# Side-chain substitutions in a nanobody against a bacterial ArsR family regulator

Target, a bacterial ArsR family transcriptional regulator (possibly a single domain): MAKTKISKLAKALADETRCKIFELIAKSKEISCKEITERIGLRQPTISHHLKILTESGLVNVRREGQFHYFSINKKTLAEFSNYLAQFQKAI

Starting nanobody: QLQLVESGGGLVQAGGSMRLSCAASRNIAVFMMGWHRQAPGKQRELVAKILLMIPNYADSVKGRFTISRDNTKNTVYLQMNSLKVEDTAVYYCAAFSLITPTTYWGQGTQVTVSS

Predicted complex (target, then binder):
Amino acid sequence: MAKTKISKLAKALADETRCKIFELIAKSKEISCKEITERIGLRQPTISHHLKILTESGLVNVRREGQFHYFSINKKTLAEFSNYLAQFQKAI
Amino acid sequence: QLQLVESGGGLVQAGGSMRLSCAASRNIAVFMMGWHRQAPGKQRELVAKILLMIPNYADSVKGRFTISRDNTKNTVYLQMNSLKVEDTAVYYCAAFSLITPTTYWGQGTQVTVSS
Repeated sequence: MAKTKISKLAKALADETRCKIFELIAKSKEISCKEITERIGLRQPTISHHLKILTESGLVNVRREGQFHYFSINKKTLAEFSNYLAQFQKAI
Repeated sequence: QLQLVESGGGLVQAGGSMRLSCAASRNIAVFMMGWHRQAPGKQRELVAKILLMIPNYADSVKGRFTISRDNTKNTVYLQMNSLKVEDTAVYYCAAFSLITPTTYWGQGTQVTVSS
């Protein structure tokens, strides 16, 4: 996994609010931006900002259906990142 | 290179509270951060670590100590509550790079718990 990819993934999940959004997406097969906004309780521009960071990192996929955006976990990327981090379990 | 500077140590009575800070010279989002301690005559031991936003604690401090990070301030904290004489040690901040697997250490800060 390239160092720039690892950096984007780490930064994407090194924020408390983004971790909450990520976990909500992970518990759902697919979830809309509207439902994420309602469940997290922040303003939609703030949610959209966090979702952009998650999708640009590759952790979250987005599917458009008309005007609606649906988010789901990128299982391949998550598994690759998880495997990368596992090698450092005993570091520090 | 990454420089780590601990602060907040000192003398405290048993049952008291203290908060340690570790200031990093650059962004820490890509680091696993941690606190170790070394008491006189003992080996250095892990106290707490935080990978991204997921903390882990040594059994001896669970429920009393809390590690947290503020990536916007490049700072890691250790909140120590219900302090015991056994918590007396030099506390070291540590950072492990997830990008270039290398560990960096601070110089340490003394915590002394008196009964």

The site was largely helical. The nanobody's CDR1 lay against target S7 and K11, while CDR2 touched residues from target A10 to C19, along with F81, L85 and Q89. CDR3 met both ends of the target chain, including K3, I6, Y84, F88 and I92. Numbering is sequential along each chain and follows no antibody scheme. All structures and binding effects came from computation, not experiment.

## 1. L98I

The starting design served as the first lead. Its L98, in CDR3, touched target L85 and made a backbone hydrogen bond to target Y84. Isoleucine was predicted to be tolerated, and the lead stayed unchanged. The side-chain contact moved to target F88 while the hydrogen bond persisted, suggesting an even trade between hydrophobic contacts.

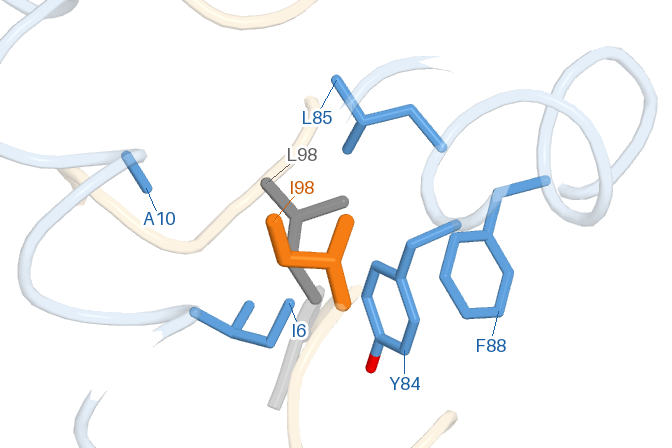
L98I beside target Y84, L85 and F88, with the old side chain gray, the new one orange and target residues blue. Only one of the repeated predictions is pictured each time, with dashes for its possible hydrogen bonds; the text counts only contacts that most of the models share.

## 2. M53R

M53 in CDR2 rested against target A14, D15, E16 and C19. The arginine mutant came out behind in the prediction. R53 kept only target E16 and C19 and formed no salt bridge, so it probably gave up close packing without finding a partner for its charge.

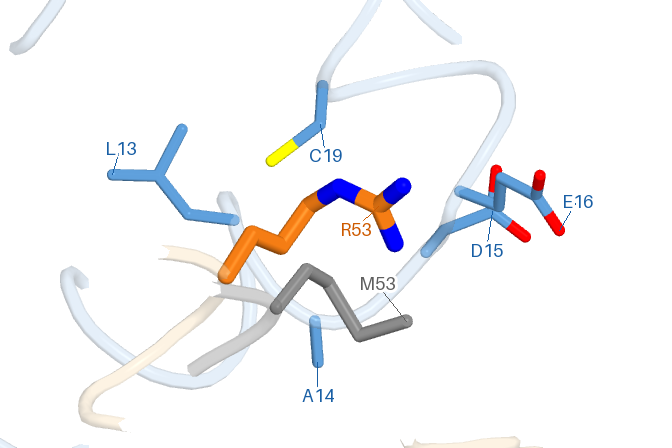
M53R with target A14, D15, E16 and C19.

## 3. M33G+L52M+F96M+L98I

M33 in CDR1 grazed target I92, and L52 in CDR2 sat against target A10, L13 and F81. In CDR3, F96 covered target F88, A91 and I92, and L98 met Y84 and L85. Computed binding went down sharply. M52 added target L85 and I98 shifted to I6 and F88, but M96 lost I92. Removing the aromatic ring or loosening the fold with glycine may have contributed, though neither was tested alone.

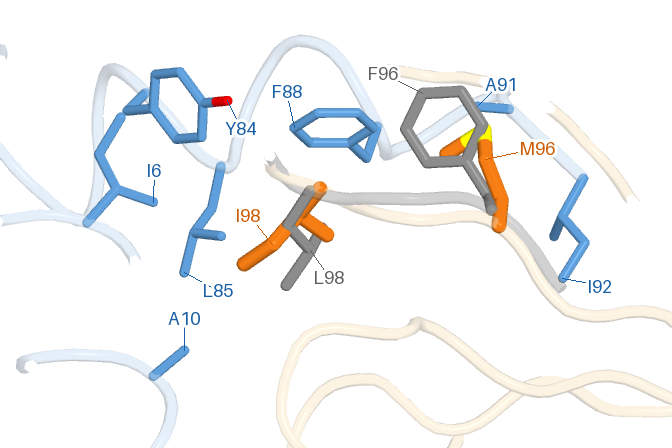
L98I and F96M with target I6, Y84, F88, A91 and I92.

## 4. M53K

Lysine replaced the methionine lying on target A14, D15, E16 and C19. This substitution was predicted to be severely damaging, and the complex could not be modelled reliably. As with arginine, a positive charge seemed a poor replacement for methionine here, despite the acidic neighbours.

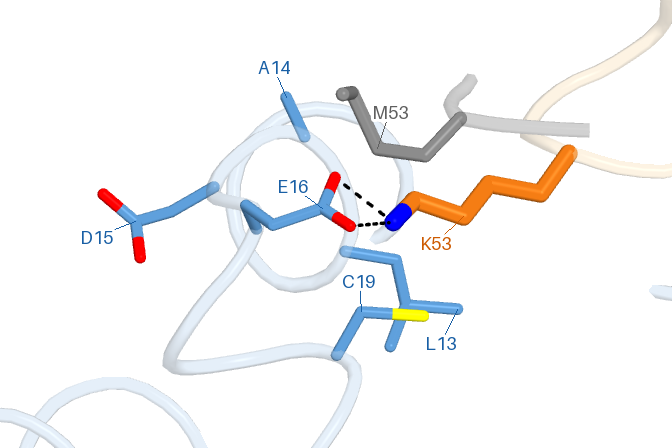
M53K with target L13 through E16 and C19.

## 5. A29R+V30E+A95F+I99W

In CDR1, A29 touched target K11, and V30 touched S7 and K11. In CDR3, A95 brushed target I92, and I99 met K3, I6 and S7. The mutant was a far poorer predicted binder, with no dependable placement on the target. Three much larger side chains could have caused crowding, but no single cause could be assigned.

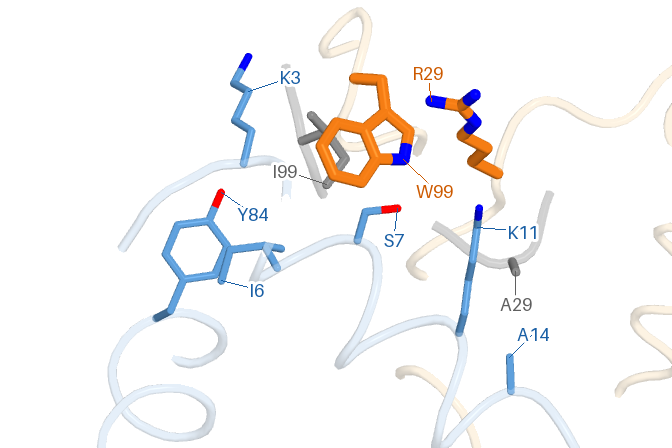
I99W and A29R with target K3, I6, S7 and K11.

## 6. L52M

L52 occupied the hydrophobic patch formed by target A10, L13 and F81. With methionine, computed binding was essentially unchanged, and leucine was retained. M52 reached the same residues, consistent with a flexible nonpolar chain standing in for one of similar size.

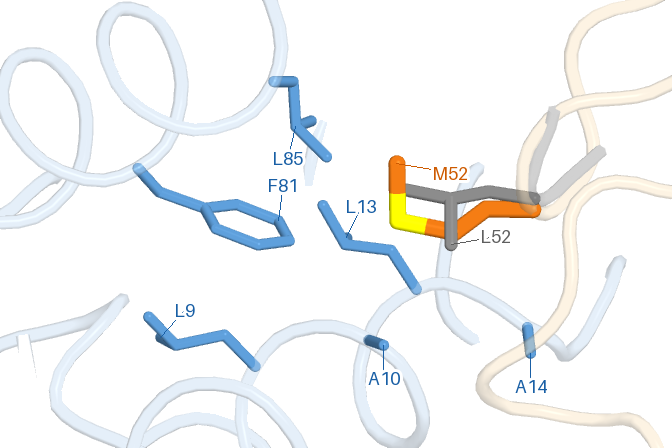
L52M with target A10, L13 and F81.

## 7. L52I+A94K+L98H+I99L

L52 contacted target A10, L13 and F81. In CDR3, A94 met target I92, L98 met Y84 and L85, and I99 met K3, I6 and S7. The combination came out far behind in the prediction and yielded no trustworthy binding geometry. Placing lysine and histidine at hydrophobic contacts was one plausible cause, and altered branching at position 52 was another.

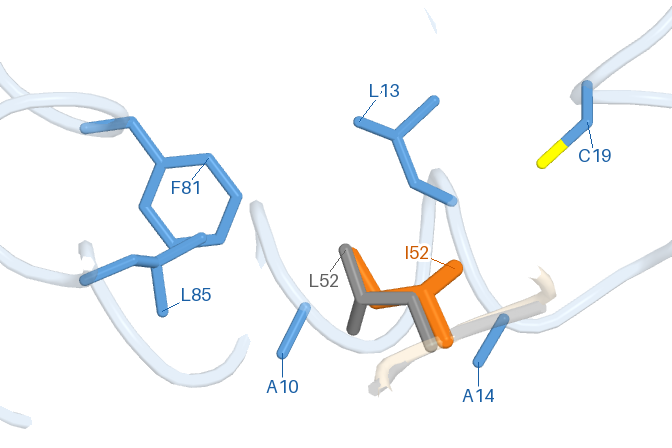
L52I laid onto the earlier design's pose, with target A10, L13 and F81.

## 8. V30E+L52F+M53R+I99V

V30 lay on target S7 and K11, and I99 on target K3, I6 and S7. L52 and M53 covered the neighbouring patches around target L13 and E16. Together the substitutions were expected to enhance affinity, and this mutant became the current lead.

E30 formed a hydrogen bond to target S7 and a salt bridge with K11. F52 kept leucine's partners, while R53 touched target E16, C19 and K20 and paired with E23. V99 lost target I6, and binder T100 gained target K3. The new charge pairs and larger nonpolar side chain may have helped, but their contributions were not separated. M53R had been unfavorable alone, so its inclusion did not establish a benefit.

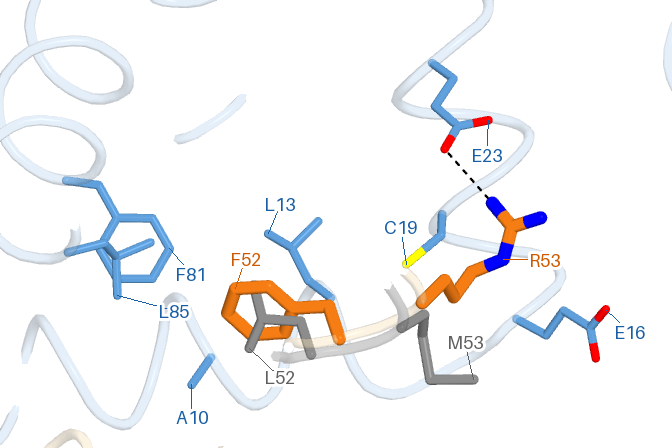
M53R and L52F with target A10, L13, E16, C19, E23 and F81.

## 9. M32L+A95G+F96V+L98M

M32 in CDR1 and F96 both touched target A91 and I92, with F96 also on F88. A95 skimmed target I92, and L98 met Y84 and L85. This set was expected to reduce affinity greatly. L32 picked up target F88 and M98 added A10, but V96 kept only I92. Binder E30 also lost its hydrogen bond and salt bridge, suggesting that the disturbance spread across the interface.

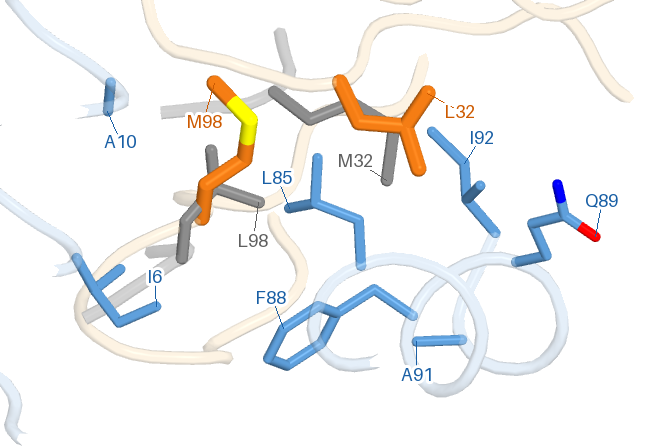
L98M and M32L with target A10, L85, F88 and I92.

## 10. L98I

In the current lead, L98 still touched target L85 and bonded through its backbone to Y84. This time isoleucine gave a poorer predicted binder. I98 reached target I6, F81, L85 and F88, but binder E30 lost its salt bridge to target K11. The starting design had no such bridge to lose, which may explain its greater tolerance.

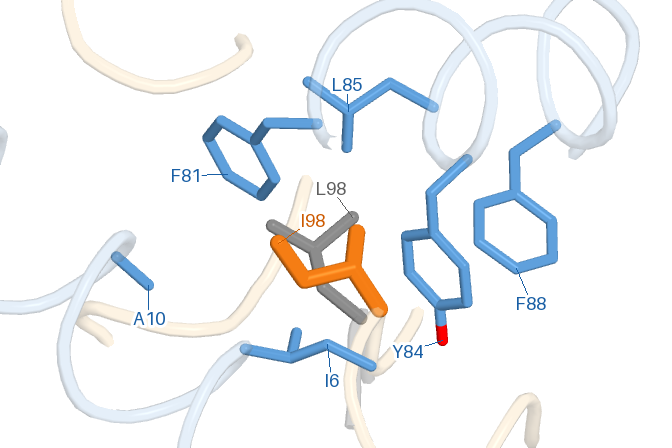
L98I with target I6, F81, Y84, L85 and F88.

## 11. A95I

A95, at the base of CDR3, made only glancing contact with target I92. Computed binding fell steeply with isoleucine. I95 found no stable partner, and packing was lost between binder E30 and target S7 and K11, and between binder T100 and target K3. The added bulk may have displaced the binding loops.

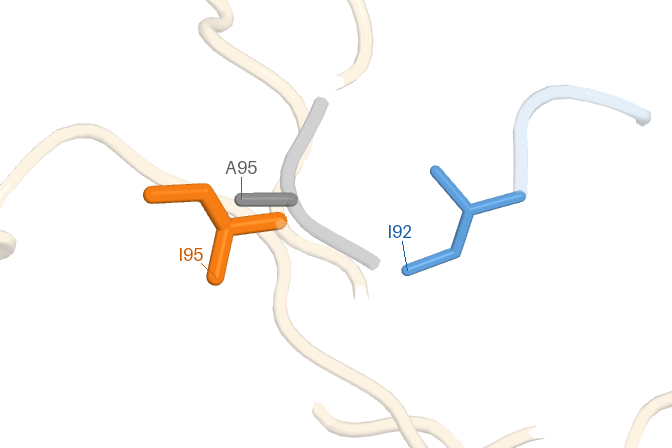
A95I with target I92.

## 12. I54W

I54 in CDR2 had no persistent contact with the target. Tryptophan was predicted to be advantageous and was carried into the current lead. W54 lay against target F22 and E23 and hydrogen-bonded to E23. The indole probably helped by supplying both a broad ring and a hydrogen-bond donor at a surface that isoleucine had not engaged.

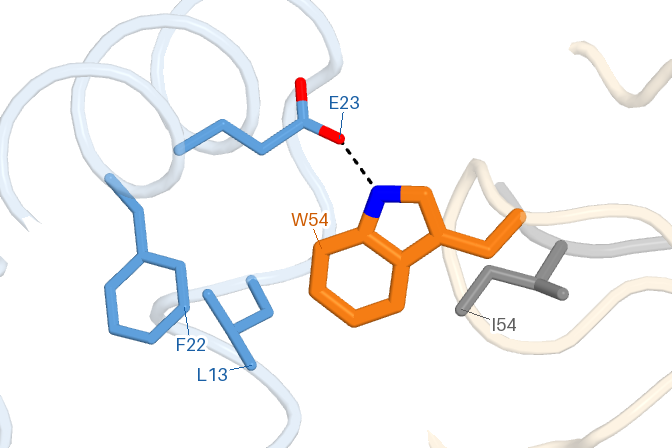
I54W with target L13, F22 and E23.

## 13. P101A

P101 in CDR3 leaned on target F88. The alanine mutant came out about level in the prediction and was not adopted. A101 preserved that contact, although binder T100 lost target K3. Proline's rigid ring therefore appeared dispensable.

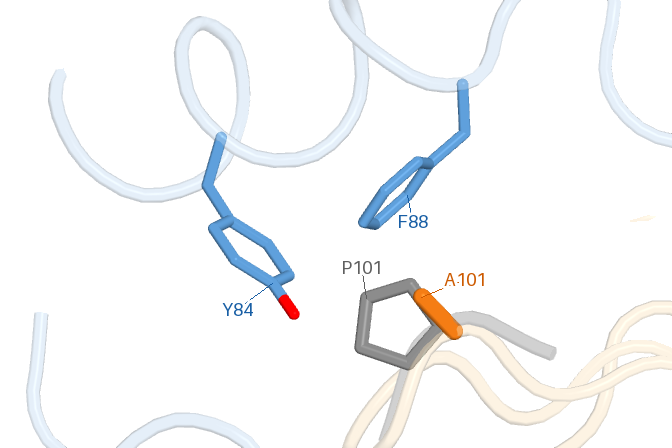
P101A with target Y84 and F88.

## 14. L51M+F52L+A94I+L98I

L51 in CDR2 grazed target L85, and F52 covered A10, L13 and F81. A94 touched target I92, and L98 met Y84 and L85. The mutant was a much poorer predicted binder than the current lead. M51 and I98 gained packing, and L52 and I94 kept the previous partners, but binder E30 no longer packed against target A10 and K11. The contacts did not clearly account for so large a drop.

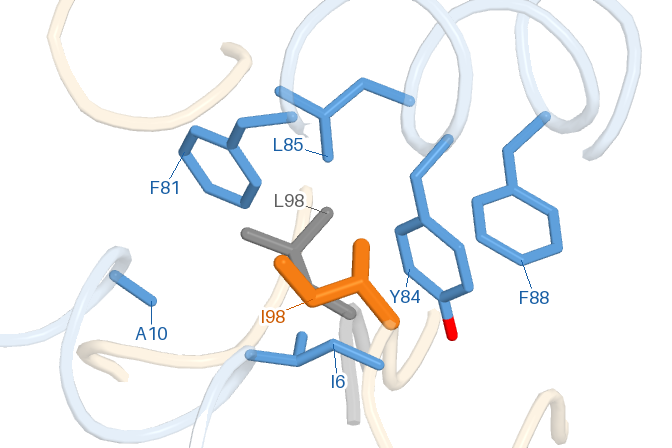
L98I amid target I6, F81, Y84, L85 and F88.

## 15. F52I

The ring of F52 rested on target A10, L13 and F81. Replacing it with isoleucine was predicted to be strongly damaging. I52 retained target A10 and L13 but lost F81, and binder E30 and R53 each shed some packing. Leucine, methionine and phenylalanine had all reached target F81, so the β-branched shape probably spanned this patch poorly.

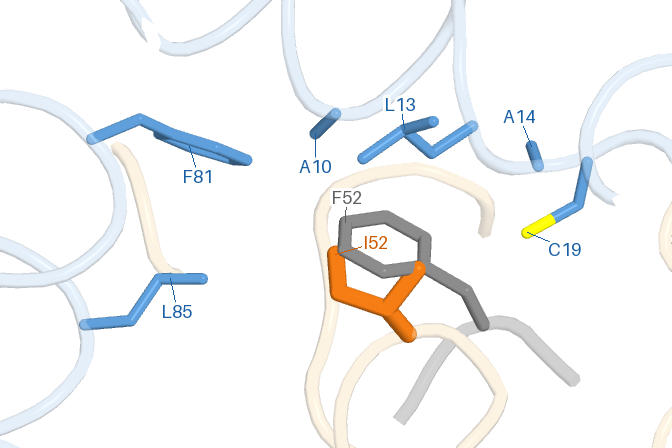
F52I with target A10, L13 and F81.

## 16. A95I

With W54 now present, A95 still scarcely reached target I92. Isoleucine was again expected to reduce affinity, though less severely than before. I95 remained marginal to the interface, and the contacts offered no explanation. Crowding within the nanobody remained a possibility.

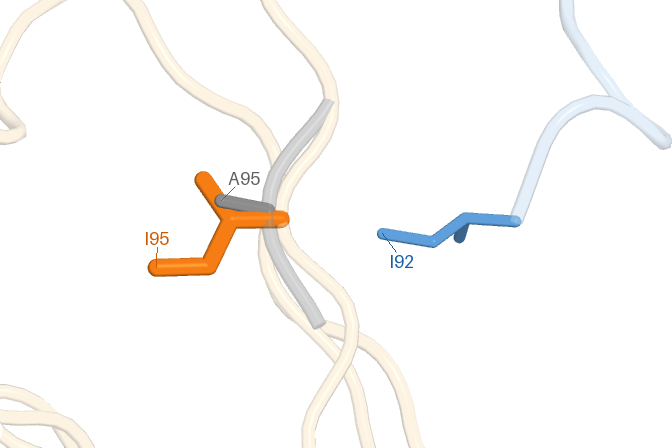
A95I near target I92.

## 17. E30D+K49S+R53N+F96Y

E30 bonded to target S7 and K11, and K49 in CDR2 to the backbone of target Q89. R53 paired with target E23, and F96 covered F88, A91 and I92. Computed binding dropped far below that of the current lead. The shorter D30, S49 and N53 lost those polar bonds, and Y96 lost target A91. The hydrogen bond from binder framework N71 to the target A14 backbone also disappeared. Insufficient reach was a likely factor, although the substitutions were not examined separately.

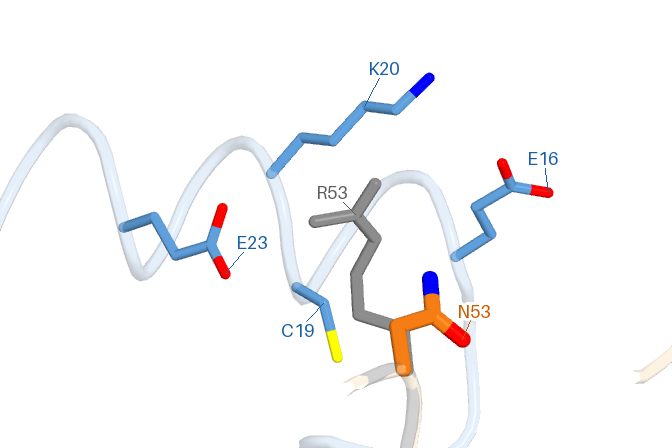
R53N with target E16, C19, K20 and E23.

## 18. R53Y

R53 touched target C19 and K20 and formed a salt bridge with E23, but sat close to the positive charge of K20. The tyrosine mutant came out ahead in the prediction and became the current lead. Y53 lay across target A14, D15, E16 and C19, the patch methionine had originally covered. Restored packing and relief of charge repulsion apparently outweighed the lost salt bridge.

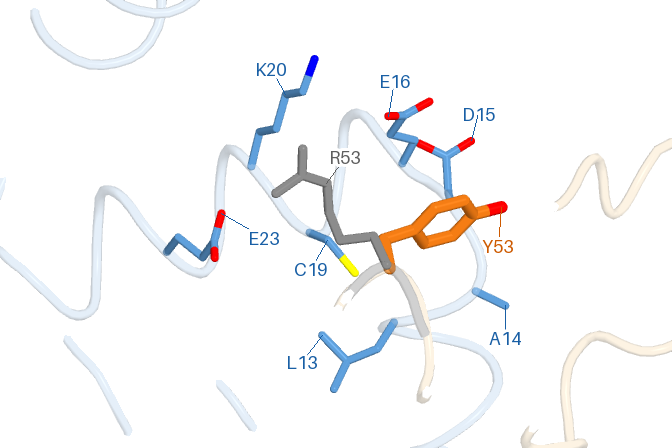
R53Y with target A14, D15, E16, C19, K20 and E23.

## Final design and what the predictions favor

The best design was mutant 18, which carried V30E+L52F+M53Y+I54W+I99V and was a far better predicted binder than the starting nanobody.

Final sequence: QLQLVESGGGLVQAGGSMRLSCAASRNIAEFMMGWHRQAPGKQRELVAKILFYWPNYADSVKGRFTISRDNTKNTVYLQMNSLKVEDTAVYYCAAFSLVTPTTYWGQGTQVTVSS

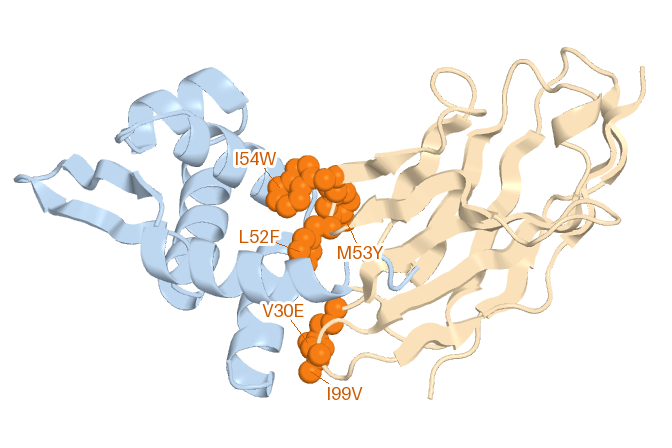
The final complex, with the target pale blue, the binder pale orange and side chains that differ from the start as orange spheres.

The predictions favor an aromatic CDR2, with F52 spanning target A10, L13 and F81, Y53 covering A14 through E16 and C19, and W54 reaching L13, C19, F22 and E23. Single substitutions supported each over one alternative, although F52 was never compared alone with leucine, nor Y53 with methionine. They also favor hydrophobic cover for the target's C-terminal region, provided by binder M32, F96, L98 and either proline or alanine at 101.

The favored design surrounds this packing with polar contacts. Binder E30 engages target S7 and K11, binder K49 and N71 bond to the target backbone at Q89 and A14, and the backbone of binder L98 bonds to target Y84.

The predictions argue against isoleucine at binder positions 52 and 95, positive charge at 53 and, in the E30-containing lead, isoleucine at 98. Shortening E30 or K49 and replacing F96 also look risky, though only on the evidence of combined substitutions. Extra hydrophobic contacts alone did not ensure better computed binding, and several mutants that gained them while loosening the hold of E30 fell behind.